A nanobody against a YokE-like PH domain-containing protein

The starting nanobody sat with all three CDRs against the strands and adjoining loops of its target, a YokE-like PH domain-containing protein. Every structure and binding effect described here was computed, and none was measured.

Target sequence: MAEPEFSARGVRIERWPRSLTRAGQVLIQDGRLALLTSYGRVIDSAPLRAVRTAKPWFAGSGSAVATVNGIRYRLTMGQPGRRPDATALAGRFMDTVSRASHTKT

Starting nanobody: EVQLVESGGGLVQPGGSLTLSCAASGSDFLVISMAWYRQAPGKKRELVAGIFFFGRTRYMDSVKGRFTISRDNAKNSVYLQMNSLRAEDTAVYYCAAGALISYPNRHYWGQGTLVTVSS

Predicted starting complex, target first:
Amino acid sequence: MAEPEFSARGVRIERWPRSLTRAGQVLIQDGRLALLTSYGRVIDSAPLRAVRTAKPWFAGSGSAVATVNGIRYRLTMGQPGRRPDATALAGRFMDTVSRASHTKT
Amino acid sequence: EVQLVESGGGLVQPGGSLTLSCAASGSDFLVISMAWYRQAPGKKRELVAGIFFFGRTRYMDSVKGRFTISRDNAKNSVYLQMNSLRAEDTAVYYCAAGALISYPNRHYWGQGTLVTVSS
């Protein structure tokens, strides 16, 4: 079986105006993104072509912003002191979304 | 850790049907993909069917149209409906899962359930 394009647990998922999940999960597989609760229930999902990502304006190195079905989510992979790979994980997430879209050449 | 428990194996006549079930249990894991493999005596283990998180499936050619894989993400369970069974389907069937506990994903195997297709 093929590995997913991206997966992570322990992701804080925040949706303005209210926070949703403190220890959620992010999965990219088969060209689709899923944002999941800690129990594996789908919070939101969409084809990657319809997902936009951005680096947050604040200096959090382990975070990414994802717009899914028109809703902005802040995804916090962790803090480098508590999760040493958090910055790399956020970068891999944004790269994975960018590569799959191929809308910018 | 993640534990996989298969059930539903047994003896069935040619042309019969059987449903295999497998449930993943444990703490703090996400099941990403699930599959059924089989191994007949003296043969290598082979992929029978697989199912991805969003429901896409794959089948080995010899079982297409006869076997159907499905999953219930809420129960972390996978099922294999086997119809029109043949003697060559006789094997030990293994449940397999790709699961995330921490990066990278790990692969887990059940202990197997025997399916015998015989008159």
């Amino acid at each position: 079986m093929a590995e997913p394009e991206f997966s992570a647990r322990g992701v804080r998922i925040e949706r303005w105006p209210r926070s949703l999940t403190r220890a959620g999960q992010v999965l990219i597989q088969d060209g689709r993104l899923a944002l999941l609760t800690s129990y594996g229930r789908v919070i939101d999902s969409a084809p990657l072509r319809a997902v936009r990502t951005a680096k947050p304006w604040f200096a959090g190195s382990g975070s990414a912003v994802a717009t899914v079905n028109g809703i902005r989510y802040r995804l916090t992979m962790g803090q480098p002191g508590r999760r040493p790979d958090a910055t790399a994980l956020a970068g891999r997430f944004m790269d994975t979304v960018s590569r799959a879209s191929h809308t910018k050449t | 850790e993640v534990q996989l428990v298969e059930s539903g194996g047994g003896l069935v006549q040619p042309g019969g049907s059987l449903t295999l079930s497998c449930a993943a249990s444990g703490s703090d894991f996400l099941v990403i993909s699930m599959a059924w493999y089989r191994q007949a005596p003296g043969k290598k283990r082979e992929l029978v069917a697989g199912i991805f998180f969003f429901g896409r499936t794959r089948y080995m050619d010899s079982v297409k149209g006869r076997f159907t894989i499905s999953r219930d993400n809420a129960k972390n369970s996978v099922y294999l409906q086997m119809n029109s069974l043949r003697a060559e389907d006789t094997a030990v069937y293994y449940c397999a899962a790709g699961a995330l506990i921490s990066y990278p994903n790990r692969h887990y195997w059940g202990q197997g359930t025997l399916v015998t297709v015989s008159s």

Numbering runs sequentially along each chain and follows no antibody scheme. In CDR1, Leu30 lay against target Gln25 and Leu36, and Ile32 against target Pro4 and Leu27. CDR2 spread Phe52, Phe53 and Phe54 mainly over the target stretch from Leu27 to Leu36, while its Arg56 paired with target Asp30. CDR3 met the target's N-terminal segment, from Glu3 to Arg9.

1. The first candidate carried Phe29Asp, at a CDR1 position that only grazed target Arg9. Predicted binding was essentially unchanged, and the start remained the running best. The aspartate formed a salt bridge with Arg9, but binder Leu30 and Phe53 lost contact with target Leu36, which may have cancelled any gain.

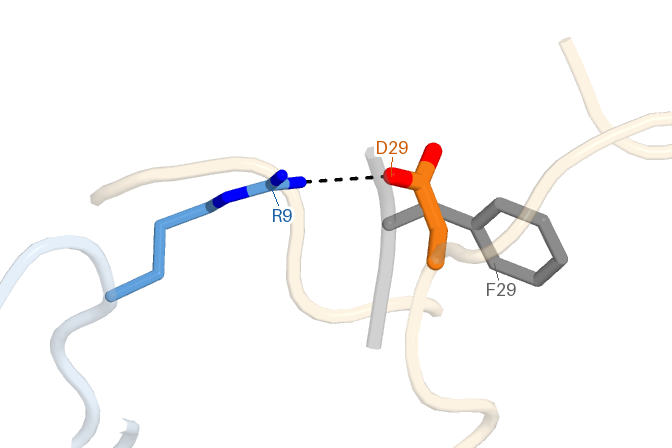
Phe29Asp beside target Arg9, with the old side chain in gray, the new one in orange and the target in blue. In every panel, a dashed line is a polar contact in that particular model; a bond that most other predictions lack is treated as absent in the text.

2. Ile32Met put a longer, flexible side chain where isoleucine had rested on target Pro4 and Leu27. It ranked far lower, and the complex could not be modelled reliably. The site may need the compact, branched shape of isoleucine.

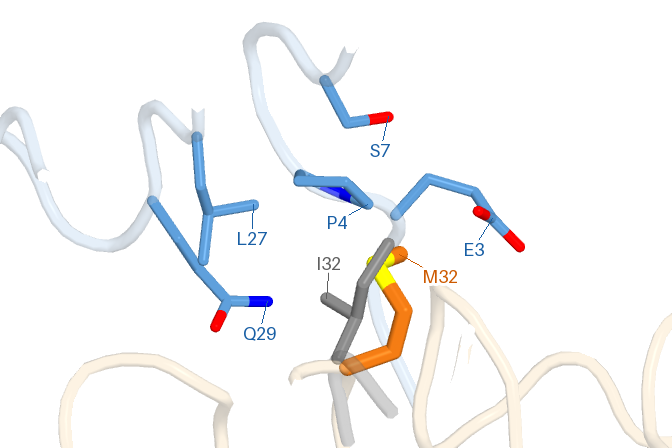
Ile32Met laid onto the earlier pose, with target Glu3, Pro4, Ser7, Leu27 and Gln29.

3. Asp28Trp replaced a CDR1 residue that held target Arg9 through a salt bridge and a backbone hydrogen bond. The substitution was expected to enhance affinity and became the running best. The indole lay against target Arg9, Ala23 and Ser38, so burying a broad surface was probably worth more than the polar pairing it replaced.

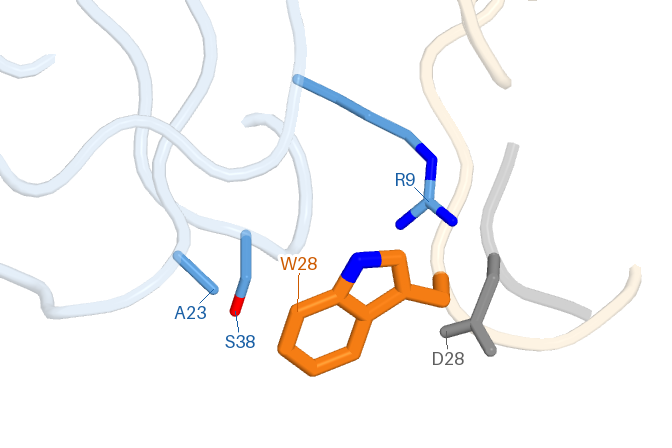
Asp28Trp with target Arg9, Ala23 and Ser38.

4. In CDR3, Ile101Asp changed a residue that made a backbone hydrogen bond to target Arg9. It was predicted to be tolerated, without benefit, and was not kept. The bond persisted, as one might expect of a contact that depends little on the side chain.

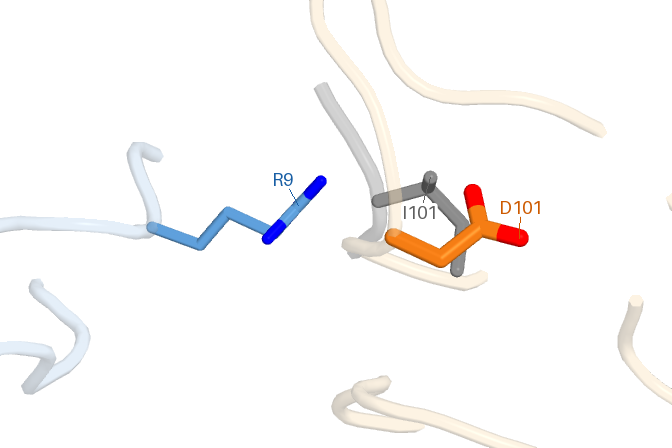
Ile101Asp with target Arg9.

5. Phe54Tyr added a hydroxyl to the CDR2 ring that lay on target Arg32 and Ala34. The modelled interaction got much weaker, with no dependable pose. Perhaps the site had no room for the hydroxyl, or no partner to repay its removal from water.

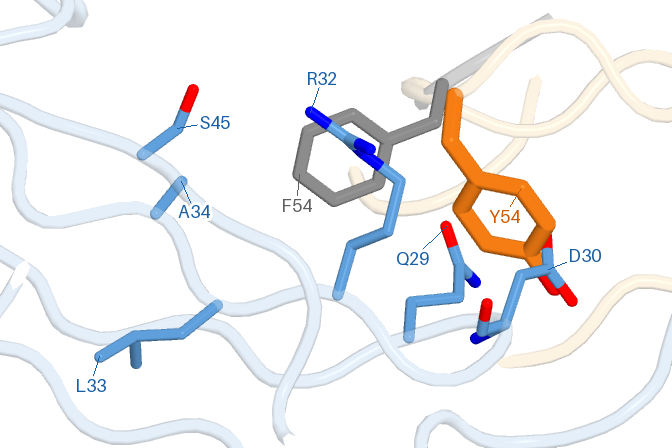
Phe54Tyr laid onto the earlier pose, near target Arg32, Leu33, Ala34 and Ser45.

6. Ile51Phe enlarged a CDR2 residue that only brushed target Met1. This was predicted to be very damaging, and the binder's placement became uncertain. So slight a contact does not explain the result, but this position usually faces into the nanobody, where a ring could disturb the base of CDR2.

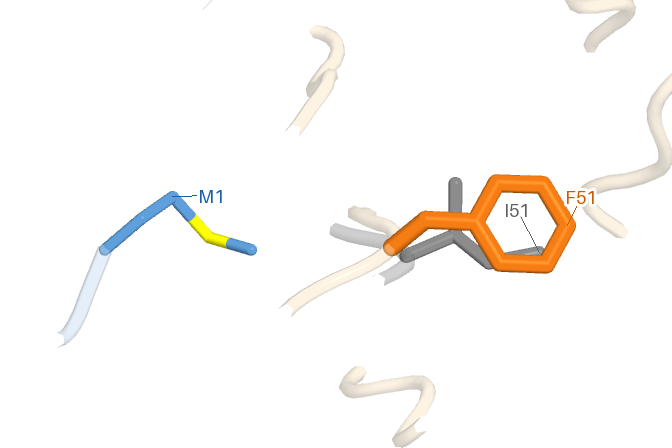
Ile51Phe laid onto the earlier pose, with target Met1.

7. Ile32Trp brought a large aromatic group to the binder's contact with target Pro4 and Leu27. The candidate ranked far below the running best. No trustworthy pose emerged, and the indole was probably too large for the space that isoleucine filled.

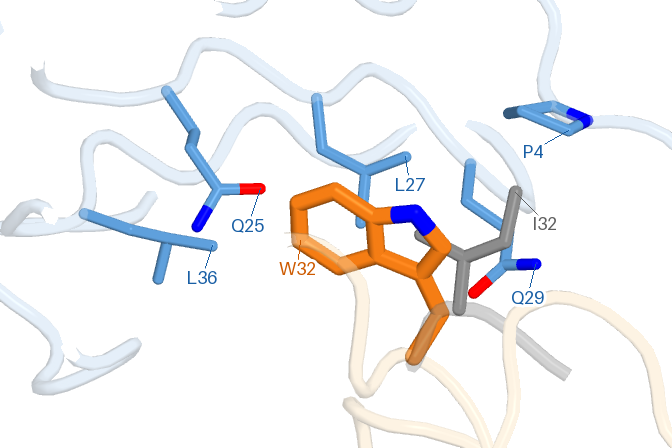
Ile32Trp with target Pro4, Gln25, Leu27, Gln29 and Leu36.

8. Arg56Glu reversed the charge of the CDR2 residue that leaned on target Asp30 and formed a salt bridge with it. A large reduction in affinity was expected, and the complex was left poorly defined. The likely cause was the exchange of an attractive pair for two carboxylates that repel.

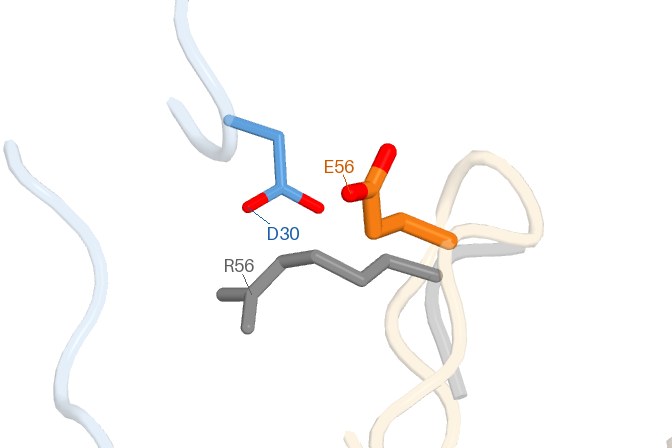
Arg56Glu with target Asp30.

9. Phe53Asn put a small amide at a position whose ring covered target Leu27 and Leu36 and whose backbone bonded to target Gln29. Predicted binding fell sharply, and no reliable arrangement was found. Asparagine presumably could not replace the broad nonpolar face offered to the two leucines.

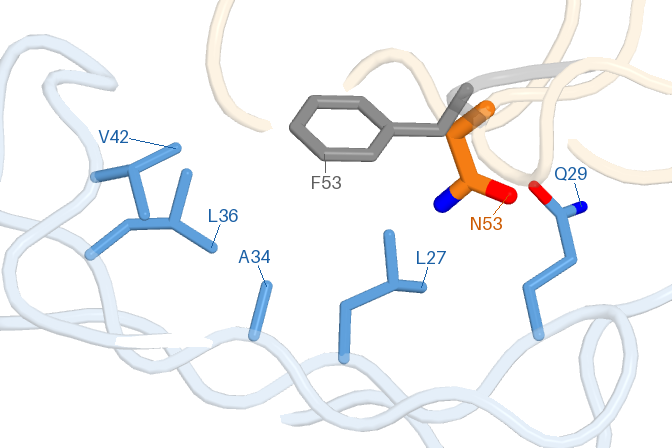
Phe53Asn laid onto the earlier pose, with target Leu27, Gln29, Ala34, Leu36 and Val42.

10. Ala97Tyr altered a residue at the base of CDR3 that had no consistent contact with the target. It ranked higher and joined Trp28 in the running best. The tyrosine made no lasting contact either, but binder Trp28 gained packing against target Tyr39 and Gly40, and binder Ile32 gained a backbone hydrogen bond to target Gln29. The benefit therefore seemed indirect, perhaps arising from better support for the loops.

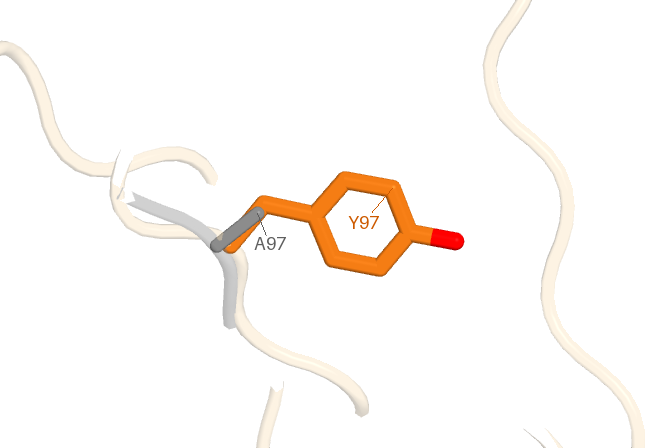
Ala97Tyr, with no target residue close enough to be drawn.

11. Leu100Asp introduced a charge where the CDR3 leucine lay along target Ser7, Ala8 and Arg9. It was predicted to diminish binding greatly. The aspartate formed a salt bridge with Arg9, and binder Phe29 gained contact there too, but the leucine's packing disappeared, along with the backbone hydrogen bonds of binder Ile32 and Ile101. An ion pair was apparently poor compensation for a close fit along this strand.

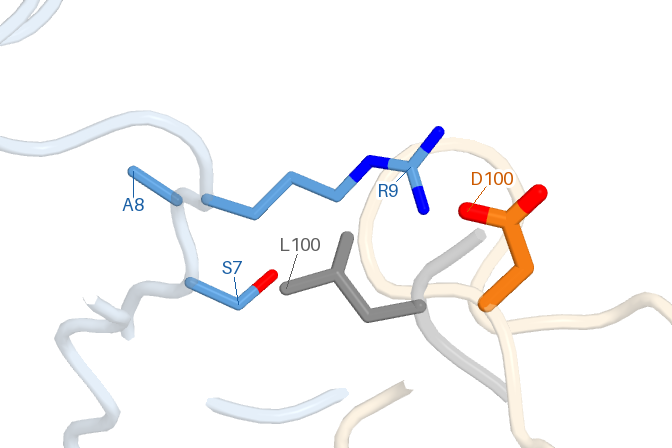
Leu100Asp with target Ser7, Ala8 and Arg9.

12. Ile32Asn placed a polar residue of similar size at a position that now touched target Pro4 and bonded through its backbone to target Gln29. The modelled interaction became far weaker. Asparagine only skimmed target Pro4, Leu27 and Gln29, and binder Leu100 lost its packing against target Arg9. Taken with methionine and tryptophan, this suggested a need for both nonpolar character and a particular shape.

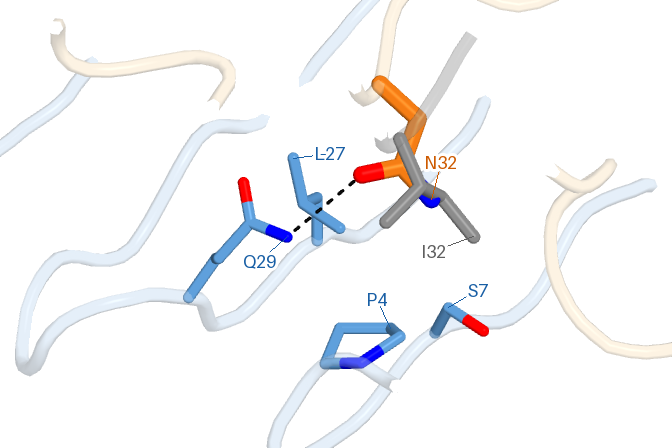
Ile32Asn with target Pro4, Ser7, Leu27 and Gln29.

13. Gly98Leu added a side chain at a CDR3 position that had no stable contact with the target. It was predicted to be advantageous and was carried forward with Trp28 and Tyr97. The leucine settled against target Met1 and Glu3, probably filling unused space. Nearby, binder Ser33 and Phe52 left Met1, Ser33 took over from Ile32 in hydrogen bonding to target Gln29, and binder Phe52 and Phe54 gained contact with target Asp30 and Ser45, respectively.

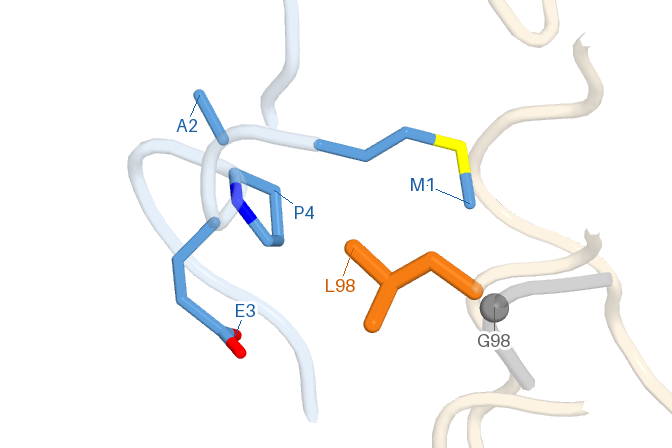
Gly98Leu with target Met1, Ala2, Glu3 and Pro4.

14. Trp28Asp restored the starting residue where the indole now lay across target Ser38, Tyr39 and Gly40. This was expected to reduce affinity substantially. The aspartate made only a backbone hydrogen bond to target Arg9, which supported the idea that covering the loop was the more valuable contact.

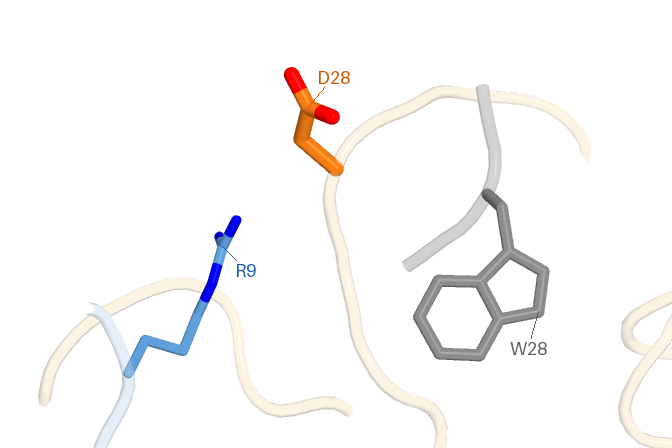
Trp28Asp with target Arg9, the earlier binder laid onto the new pose.

15. Leu30Phe enlarged the CDR1 side chain resting on target Gln25 and Leu36. The candidate ranked much lower. The ring kept both contacts and also reached target Leu27 and Gly40, while binder Trp28 lost Gly40. It may have crowded the tryptophan, so that touching more residues did not mean fitting better.

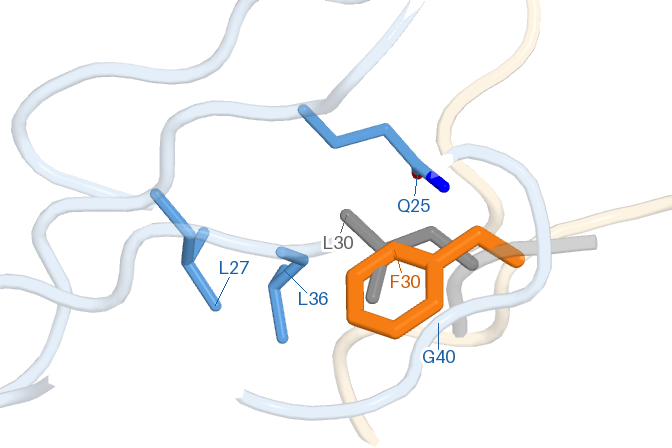
Leu30Phe with target Gln25, Leu27, Leu36 and Gly40.

16. Arg56Glu was tried again, now alongside Tyr97 and Leu98, with the arginine still paired to target Asp30. Once more it was predicted to be severely damaging, and no credible pose was obtained. The gains elsewhere apparently could not offset like charges meeting here.

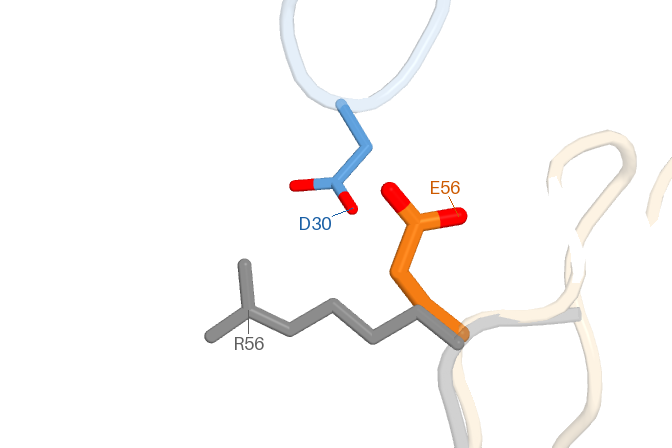
Arg56Glu laid onto the earlier pose, with target Asp30.

17. Phe54His put a smaller, more polar ring where phenylalanine now touched target Arg32, Leu33, Ala34 and Ser45. Computed binding dropped steeply, and the binder could not be placed with confidence. Together with the tyrosine result, this pointed to a preference for a wholly nonpolar ring.

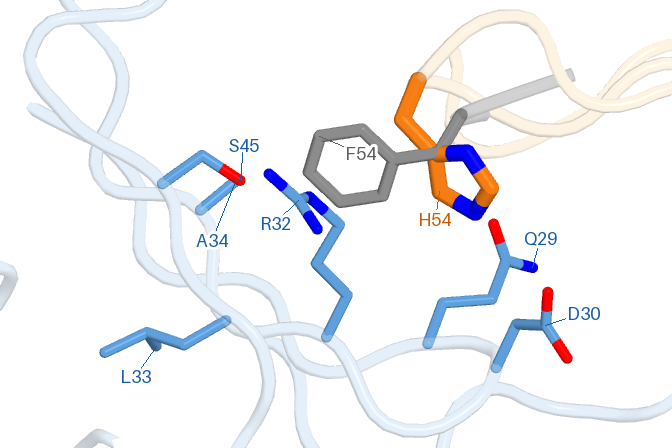
Phe54His near target Arg32, Leu33, Ala34 and Ser45.

18. Phe52Ser removed the CDR2 ring that lay against target Gln29 and Asp30. It ranked about level with the running best, which stayed as it was. Serine still touched Gln29 and added a hydrogen bond to Asp30, while binder Ser33 gained contacts with target Met1 and Ala2. These plausibly balanced the loss of the ring and of the bond from binder Asn105 to target Glu3.

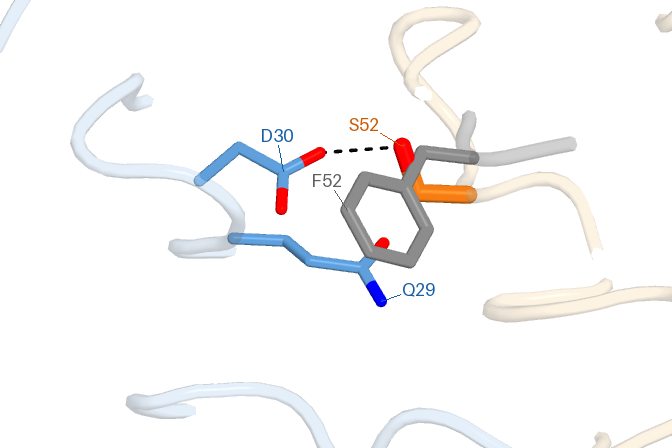
Phe52Ser with target Gln29 and Asp30.

19. Trp28Leu set a smaller nonpolar residue in place of the indole on target Ser38, Tyr39 and Gly40. The modelled interaction got weaker, and tryptophan stayed. Leucine made no persistent contact with the target, suggesting that reach and a flat face mattered beyond hydrophobicity alone.

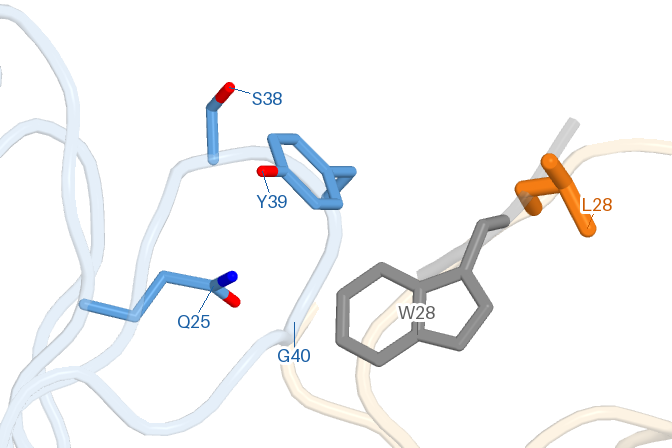
Trp28Leu with target Gln25, Ser38, Tyr39 and Gly40.

The best design overall was candidate 13, carrying Asp28Trp/Ala97Tyr/Gly98Leu. It ranked far higher than the start, and its interface was predicted with confidence.

Final nanobody: EVQLVESGGGLVQPGGSLTLSCAASGSWFLVISMAWYRQAPGKKRELVAGIFFFGRTRYMDSVKGRFTISRDNAKNSVYLQMNSLRAEDTAVYYCAYLALISYPNRHYWGQGTLVTVSS

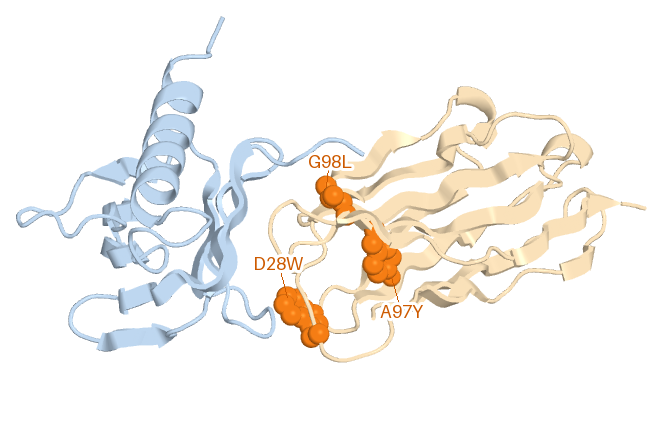
The final complex, with the target in pale blue, the binder in pale orange and the side chains that differ from the start as orange spheres.

For this target, the predictions favor closely fitted nonpolar side chains on the strands: binder Leu30 on target Gln25 and Leu36, Ile32 on Leu27 and nearby Pro4, Phe53 on both leucines, Phe54 on Arg32 to Ala34, and Leu100 along Ser7 to Arg9. Around these, they favor a broad aromatic at binder position 28 for the target's Ser38 to Gly40 loop, leucine at 98 for its N-terminus, and arginine at 56 opposite its Asp30, with tyrosine at 97 apparently helping indirectly. There is some latitude at binder positions 29 and 101, which tolerated aspartate, and at 52, which tolerated serine.

The predictions argue against extra bulk at binder positions 30, 32 and 51, a flexible methionine at 32, polar groups at 32, 53 and 54, and a negative charge at 56. They also disfavor giving up packing at 28 or 100 for an acidic residue beside target Arg9.